Student: The target is the C2 domain of mouse double C2-like domain-containing protein gamma: ERGRILLSLCYSSERGGLLVGVLRCVHLAPMDANGYSDPFVRLFLHPSSGKKSKYKTSVRRKTLNPEFNEEFFYAGHREELAQKALLVSVWDYDLGTADDFIGGVQLSGRASGERLRHWRECLGHCDHRLELWH

The starting binder is this antibody Fv: VH: EVQLVQSGAEVKKPGSSVKVSCKASGGLDRYALISWVRQAPGQGLEWMGGIILVFEFTNYAQKFQGRVTITADESTSTAYMELSSLRSEDTAVYYCARFPPKKLGDLTTSWGQGTLVTVSS VL: NFMLTQPHSVSESPGKTVTISCTRSSGNIGSNHVYWYQQRPGSAPTTVIYRNSKRASGVPDRFSGSIDSSSNSASLTISGLKTEDEADYYCQSIPTETYIVVFGGGTKLTVL

Here is the predicted structure of the unmutated complex.
Amino acid sequence: ERGRILLSLCYSSERGGLLVGVLRCVHLAPMDANGYSDPFVRLFLHPSSGKKSKYKTSVRRKTLNPEFNEEFFYAGHREELAQKALLVSVWDYDLGTADDFIGGVQLSGRASGERLRHWRECLGHCDHRLELWH
Amino acid sequence: EVQLVQSGAEVKKPGSSVKVSCKASGGLDRYALISWVRQAPGQGLEWMGGIILVFEFTNYAQKFQGRVTITADESTSTAYMELSSLRSEDTAVYYCARFPPKKLGDLTTSWGQGTLVTVSS
Amino acid sequence: NFMLTQPHSVSESPGKTVTISCTRSSGNIGSNHVYWYQQRPGSAPTTVIYRNSKRASGVPDRFSGSIDSSSNSASLTISGLKTEDEADYYCQSIPTETYIVVFGGGTKLTVL
Repeated sequence: ERGRILLSLCYSSERGGLLVGVLRCVHLAPMDANGYSDPFVRLFLHPSSGKKSKYKTSVRRKTLNPEFNEEFFYAGHREELAQKALLVSVWDYDLGTADDFIGGVQLSGRASGERLRHWRECLGHCDHRLELWH
Repeated sequence: EVQLVQSGAEVKKPGSSVKVSCKASGGLDRYALISWVRQAPGQGLEWMGGIILVFEFTNYAQKFQGRVTITADESTSTAYMELSSLRSEDTAVYYCARFPPKKLGDLTTSWGQGTLVTVSS
Repeated sequence: NFMLTQPHSVSESPGKTVTISCTRSSGNIGSNHVYWYQQRPGSAPTTVIYRNSKRASGVPDRFSGSIDSSSNSASLTISGLKTEDEADYYCQSIPTETYIVVFGGGTKLTVL
């Protein structure tokens, strides 16, 4: 019903960590009265362990169907990362004021459906890249 | 308007648990932060934790981590807060509150009527 | 994360103007929306100001909210004070990405 986001996950054995690709969103809800949004995506790997846990994409202006194609890295052993949750949230950027939440998903071992499958399949195997809509 | 109606007052003994309910008349807002806030006698408002249903995500104030559990049942439009290992310091009025996230709605925070929980011997 | 600090109490005469401050300990006050609540004795809090400066439905226009980046604070201003305004007032904000609700300590307003 709401918009969707295309995410890529891959545990890299060479780099020793999880690669998270934020590829694109489609059909985002408009946040401005004129029917536009200036979306960007935040990533949060929870719980934090003192390692870098937060990332954000660049802002895409005036679109409900942003294409980001940005990749982020979370170092760690596969078994350690598998116990965490990746919170992916989409926000509307407003210059000079607080950003507004559009929507989001959690990928984790405690999630359900495609969110669980994506997480487990990618952290259950090394070097197995999987792209799924959410 | 959304009405948040909470379960009734409770008297509990130290070491026990309490579970307070909060029913939303227009359904739980999947995008809002549905929170529990308590207020001890003569004290200020203290956030305990909250749930965002669209994320399937629950977060707790550090002070209550390990003692509080917040859940929701969308089919009955009801959120719950359970506080365990009760002490006399836990005597307070417990509020549910809905903190709306959306910029474009003229939605403000909704508060339940409060539930007095008294912990005494 | 940050704390919000309010004066413990303020008082003023009917008809006068009072300002209640809410100072943020770290980061920028403008990074996260500020809300203000009124709580009368024995009652649940009610919203008076949302998103820094917008009045909730039914709130008189003598209530106003603002933020000030230089002092890193928010303010609730009540003009034309009435005895019915006597209550506790709380500011509140939510840090981005943590989904933690931060309240100020509350301010008791006495109308003399």

Tutor: The structures we discuss are modelled, and every effect on binding is predicted from them, not measured.

Student: I number each chain sequentially, with H: for heavy, L: for light and no prefix for the target. Is it true that H:Phe55Thr would leave binding unaffected?

Tutor: No, predicted binding drops sharply. In CDR-H2, H:Phe55 lies against Leu87, Val88, Ser89, Phe101, Gly104 and Val105, and its backbone hydrogen-bonds to Gln106. With threonine, no reliable binding arrangement emerges. It is probably too small and polar for this largely hydrophobic strand surface. We keep the starting design.

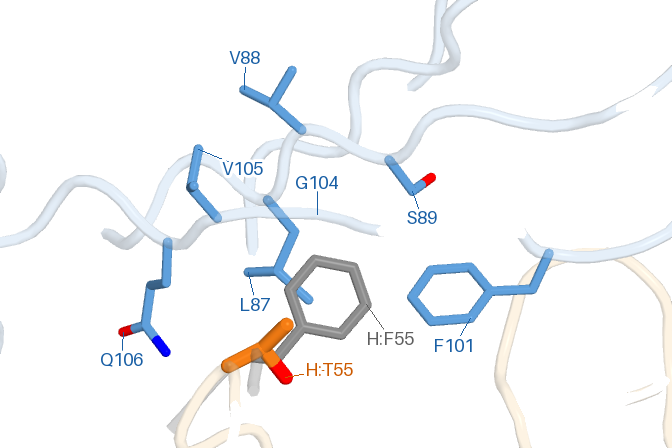
H:Phe55Thr overlaid on the earlier pose near Leu87, Phe101 and Val105, with the old side chain gray, the new one orange and target residues blue. Each close-up shows one of several predicted models, with close polar atoms joined by dashes; some don't hold up in repeat predictions, and the text doesn't count them.

Student: What's the verdict on H:Phe57Val with L:Tyr99Asp?

Tutor: Neutral. Predicted binding is about the same, so neither is kept. Valine in CDR-H2 still meets Leu87. In CDR-L3, tyrosine only grazes the surface around Trp91, and aspartate makes no lasting contact, so there seems little to lose.

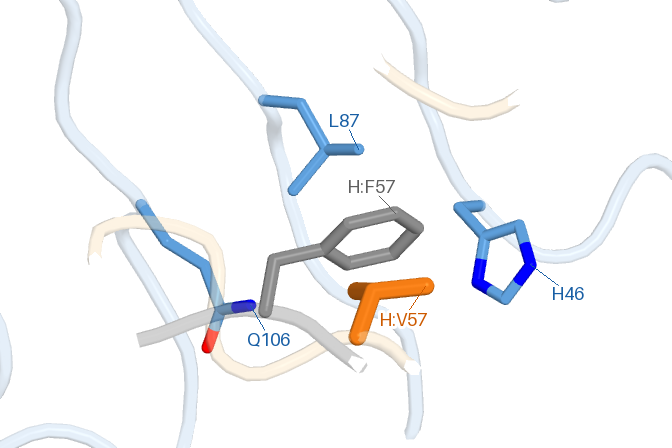
H:Phe57Val beside His46, Leu87 and Gln106.

Student: Weaker or stronger: the binder with H:Tyr31Phe and H:Phe57Glu?

Tutor: Much weaker in the prediction, and we drop both. Beforehand, H:Tyr31 in CDR-H1 rests on Arg2 and H:Phe57 on Leu87; afterwards, the binder cannot be placed with confidence. A charge beside leucine could be costly, as could losing the hydroxyl, but this step cannot separate them.

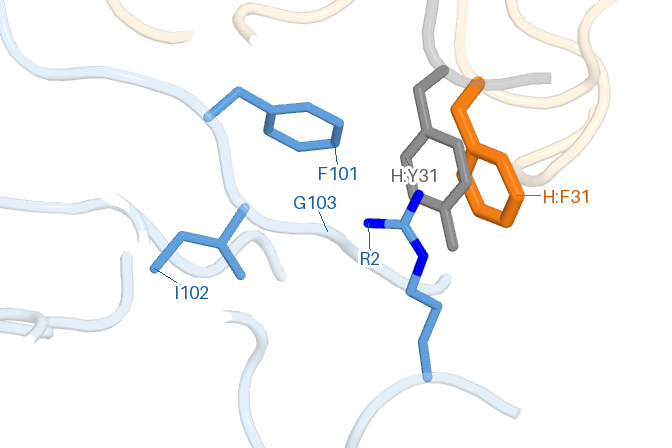
H:Tyr31Phe overlaid on the earlier pose near Arg2, Phe101 and Gly103.

Student: How would binding shift if the binder took on H:Phe57Tyr?

Tutor: It would probably not shift, going by the model. The ring keeps Leu87 and adds His46, while H:Phe55 loses Val88. The hydroxyl appears merely tolerated, and phenylalanine stays.

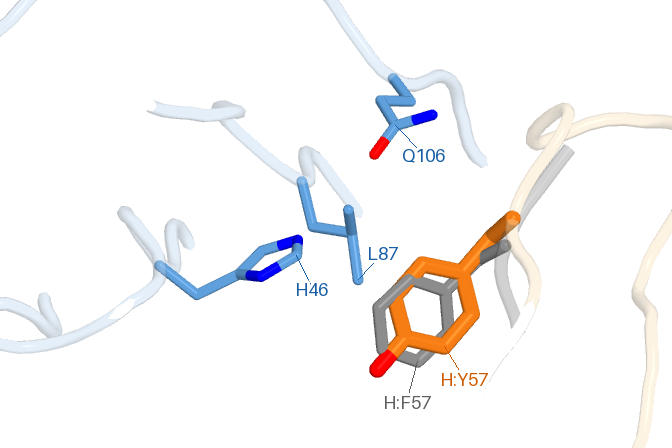
H:Phe57Tyr with His46, Leu87 and Gln106.

Student: Is it true that H:Phe55Leu would leave binding unaffected?

Tutor: No, predicted binding rises greatly, making this the best design so far. Leucine gives up Leu87, Val88 and Ser89 but keeps Phe101, Gly104, Val105 and the backbone bond to Gln106. Meanwhile H:Tyr31 settles against Phe101, and L:Tyr99 against Trp91. Leucine may supply the hydrophobic bulk threonine lacks while letting neighbours seat better than phenylalanine does.

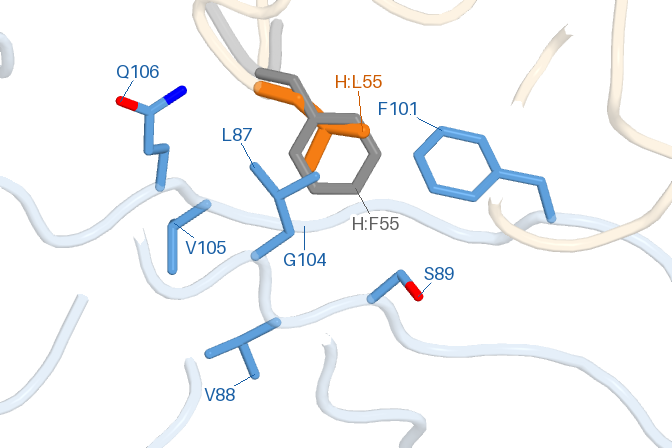
H:Phe55Leu among Leu87, Phe101, Gly104, Val105 and Gln106.

Student: Building on that, what's the verdict on L:Tyr99Arg?

Tutor: Neutral, with computed binding essentially unchanged. Arginine only brushes Trp91, where tyrosine sits against it. Elsewhere, H:Lys103 gains a salt bridge to Asp92 and H:Leu55 loses its bond to Gln106, among shifts that may cancel. Tyrosine stays.

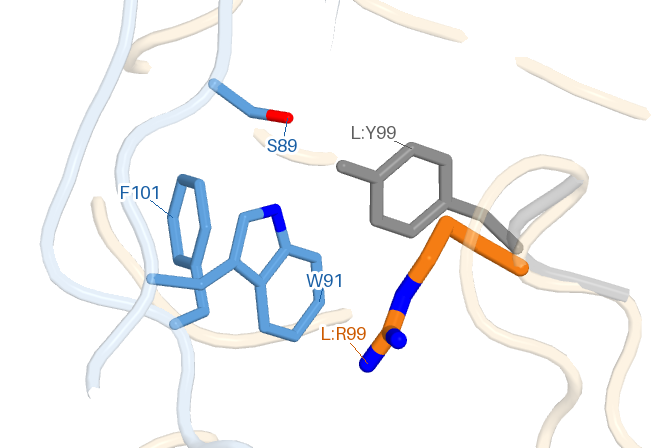
L:Tyr99Arg near Ser89, Trp91 and Phe101.

Student: Weaker or stronger with H:Leu104Tyr?

Tutor: Neither, by prediction. This CDR-H3 leucine has no stable contact in the best design so far. Tyrosine reaches the loop residues Met31 and Asp32 and hydrogen-bonds to the Asp32 backbone. The added contacts bring no evident benefit, so we keep leucine.

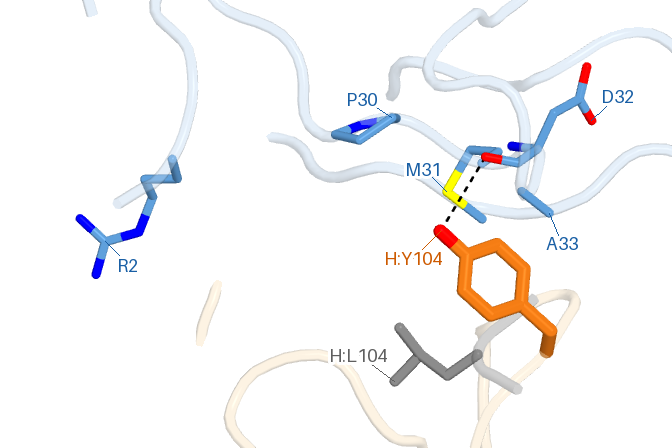
H:Leu104Tyr beside Pro30, Met31 and Asp32.

Student: How would binding shift with L:Gly30Arg?

Tutor: It is predicted to strengthen, and we carry the mutation forward. This CDR-L1 position keeps its backbone-to-backbone hydrogen bond with Ala98. Elsewhere, H:Lys102 gains a salt bridge to Asp94, and L:Glu97 packs against Lys54. A positive charge may suit the aspartate-rich loop around Ala98, although arginine forms no salt bridge itself.

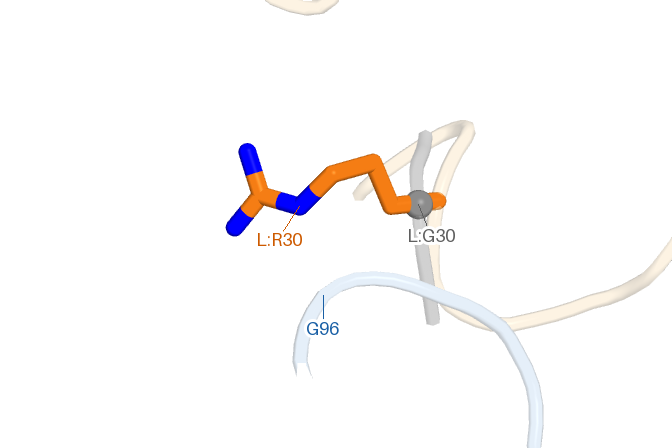
L:Gly30Arg next to Gly96.

Student: Would H:Leu104Val with L:Arg51Tyr leave binding unaffected?

Tutor: No, modelled binding drops, so both are set aside. Valine picks up Asp32, but tyrosine in CDR-L2 cannot replace arginine's salt bridge to Asp100. H:Lys102 also loses its bridges to Asp94 and Asp100 and approaches the like-charged Arg2. Lost charge pairing is a plausible cause, though neither mutation is tested alone.

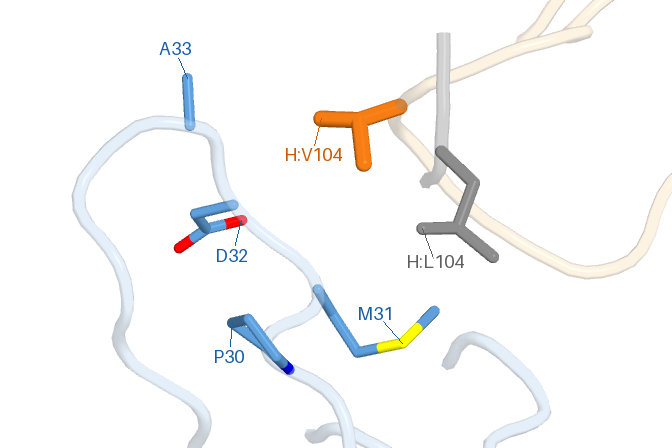
H:Leu104Val near Met31 and Asp32, with the earlier binder overlaid on the new pose.

Student: What's the verdict on H:Tyr31Trp?

Tutor: Unfavourable, with weaker predicted binding. Tryptophan still touches Arg2 and Phe101, but loses tyrosine's hydrogen bond to the Arg2 backbone and its contact with Gly103. The larger ring may fit this spot less well, and tyrosine stays.

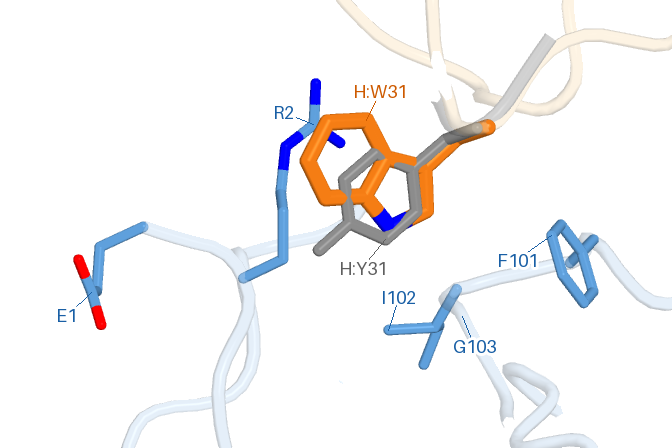
H:Tyr31Trp with Arg2, Phe101 and Gly103.

Student: Weaker or stronger: H:Leu104Phe together with L:Glu97Gly?

Tutor: Weaker, the model says, so neither is kept. Phenylalanine finds Met31, but glycine in CDR-L3 removes glutamate's salt bridges to Arg42 and Lys54, and neighbouring L:Thr96 slips off Trp91. Leaving those basic strand residues unpaired may be the cost, though the two mutations' effects are entangled.

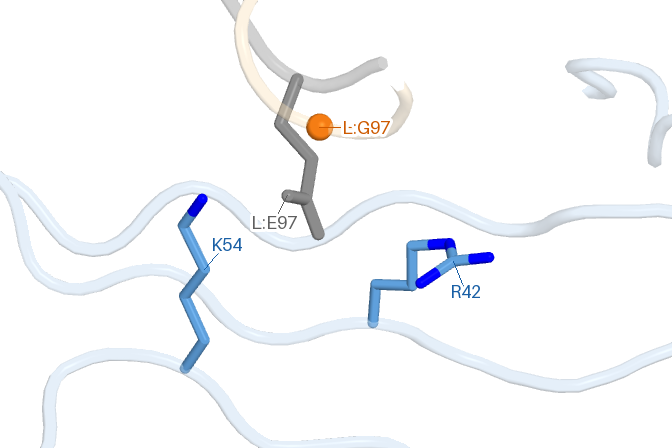
L:Glu97Gly facing Arg42 and Lys54.

Student: How would binding shift if the binder took on L:His33Tyr?

Tutor: It is expected to weaken, so histidine stays. Both residues, in CDR-L1, touch Ala98 and hydrogen-bond to Asp100. Tyrosine adds a bond to the Ala98 backbone but no longer packs against Asp100, and H:Lys102 loses its bridge to Asp94. The longer side chain perhaps disturbs the fit along this loop.

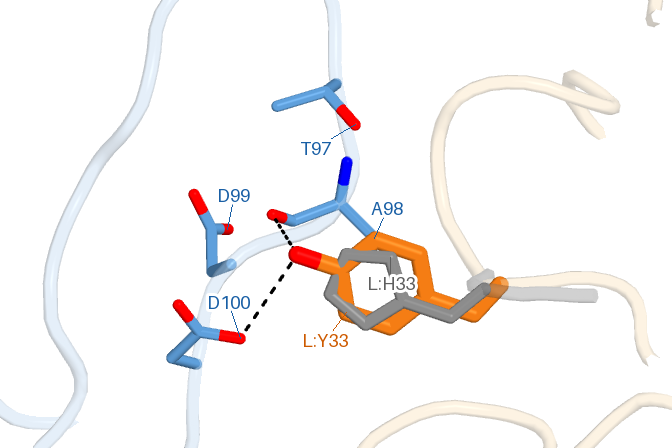
L:His33Tyr alongside Ala98, Asp99 and Asp100.

Student: Is it true that H:Tyr31Glu with H:Glu56Gln would leave binding unaffected?

Tutor: No, predicted binding falls, and we discard the pair. H:Glu31 keeps Phe101 but loses Arg2 and Gly103. In CDR-H2, H:Gln56 retains the backbone bond to Gln106 but loses a hydrogen bond to Ser112 and the salt bridge to Arg115, on a helix. Either mutation could be responsible.

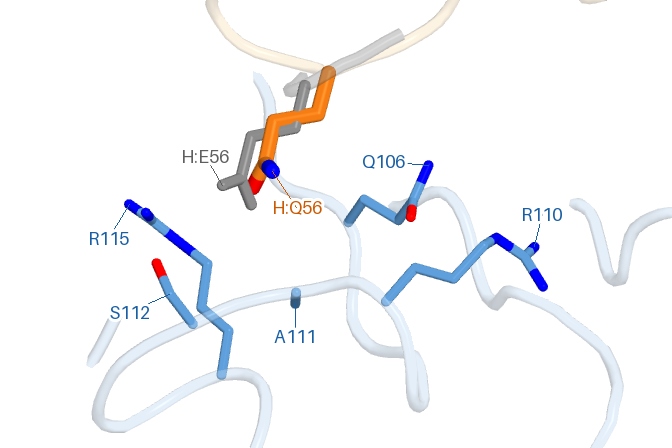
H:Glu56Gln near Gln106, Ser112 and Arg115.

Student: What's the verdict on H:Pro101Leu?

Tutor: Favourable: predicted binding improves, giving a new best design so far. Proline in CDR-H3 only skims Arg2 and Phe101. Leucine lies against Phe101 and forms a backbone-to-backbone hydrogen bond with it, plausibly because it has the amide hydrogen proline lacks. H:Lys102 also meets Phe101 and H:Lys103 pairs with Asp94, although H:Tyr31 lets go of Arg2.

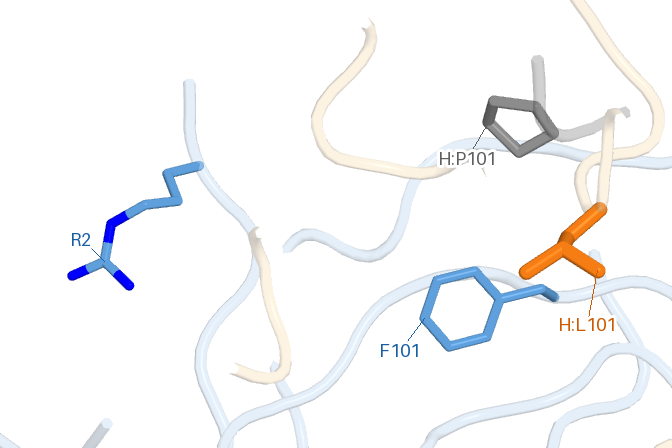
H:Pro101Leu beside Arg2 and Phe101.

Student: Weaker or stronger with L:Asn32Asp and L:Thr96Gly?

Tutor: Neither, as computed, and they are not carried forward. Asparagine and aspartate alike hardly reach Ala98. Glycine gives up threonine's hydrogen bond to Arg42 and most of its contact with Trp91, which suggests these are dispensable here, unless the mutations offset each other.

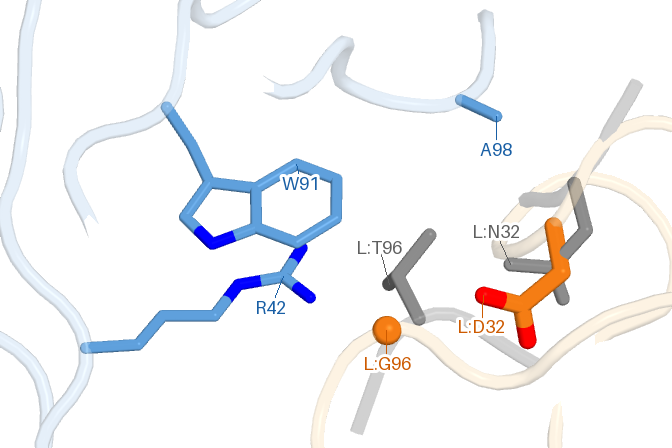
L:Thr96Gly and L:Asn32Asp with Arg42, Trp91 and Ala98.

Student: How would binding shift with H:Lys102Asp and L:Pro95Asp?

Tutor: It would probably strengthen, according to the model, and both are kept. H:Asp102 stays against Phe101 and gains a salt bridge to Arg2, which H:Tyr31 and H:Leu104 now touch too. L:Asp95 in CDR-L3, like the proline, has no persistent target contact. Nearby, the L:Thr96 backbone bonds to Arg42 as L:Glu97 loses its bridge there. Pairing with Arg2 is an appealing explanation, but neither mutation is isolated.

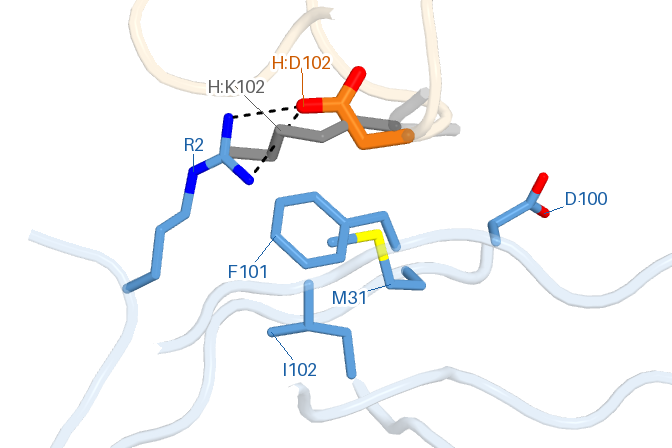
H:Lys102Asp near Arg2, Asp100 and Phe101.

Student: Which design is best overall?

Tutor: That one, with predicted binding far stronger than the start's. It carries H:Phe55Leu, H:Pro101Leu, H:Lys102Asp, L:Gly30Arg and L:Pro95Asp: VH: EVQLVQSGAEVKKPGSSVKVSCKASGGLDRYALISWVRQAPGQGLEWMGGIILVLEFTNYAQKFQGRVTITADESTSTAYMELSSLRSEDTAVYYCARFPLDKLGDLTTSWGQGTLVTVSS VL: NFMLTQPHSVSESPGKTVTISCTRSSGNIRSNHVYWYQQRPGSAPTTVIYRNSKRASGVPDRFSGSIDSSSNSASLTISGLKTEDEADYYCQSIDTETYIVVFGGGTKLTVL

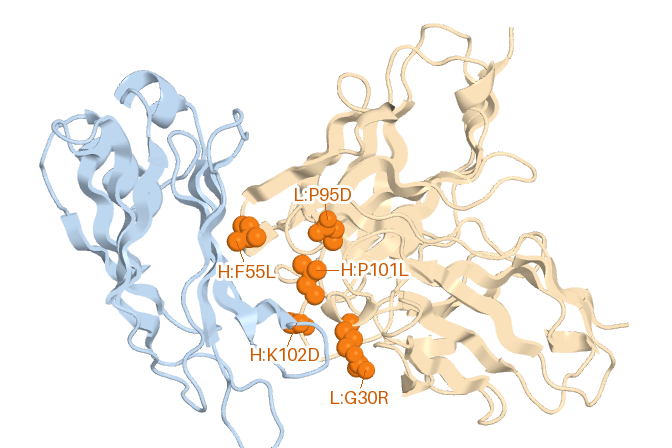
The whole final complex, with the target pale blue, the binder pale orange and side chains that differ from the start as orange spheres.

Student: So what does this target want from a binder?

Tutor: The predictions favour hydrophobic cover centred on Phe101, with carefully sized side chains. Leucine is preferred at H:55, over phenylalanine and especially threonine. At H:101, leucine offers both packing and a backbone hydrogen bond, and at H:31 tyrosine outperforms tryptophan. H:57, on Leu87, accepts either phenylalanine or tyrosine.

Around that centre, they favour complementary charges: H:Glu56 for Arg115, L:Arg51 for Asp100 and H:Asp102 for Arg2, though the evidence for each comes from paired mutations. Along the acidic loop, they prefer arginine at L:30 and histidine over tyrosine at L:33.

They disfavour the combinations that put glutamate at H:31 or H:57, or strip the charge from H:56, L:51 or L:97. Extra contacts alone, as with tyrosine at H:104, need not improve predicted binding.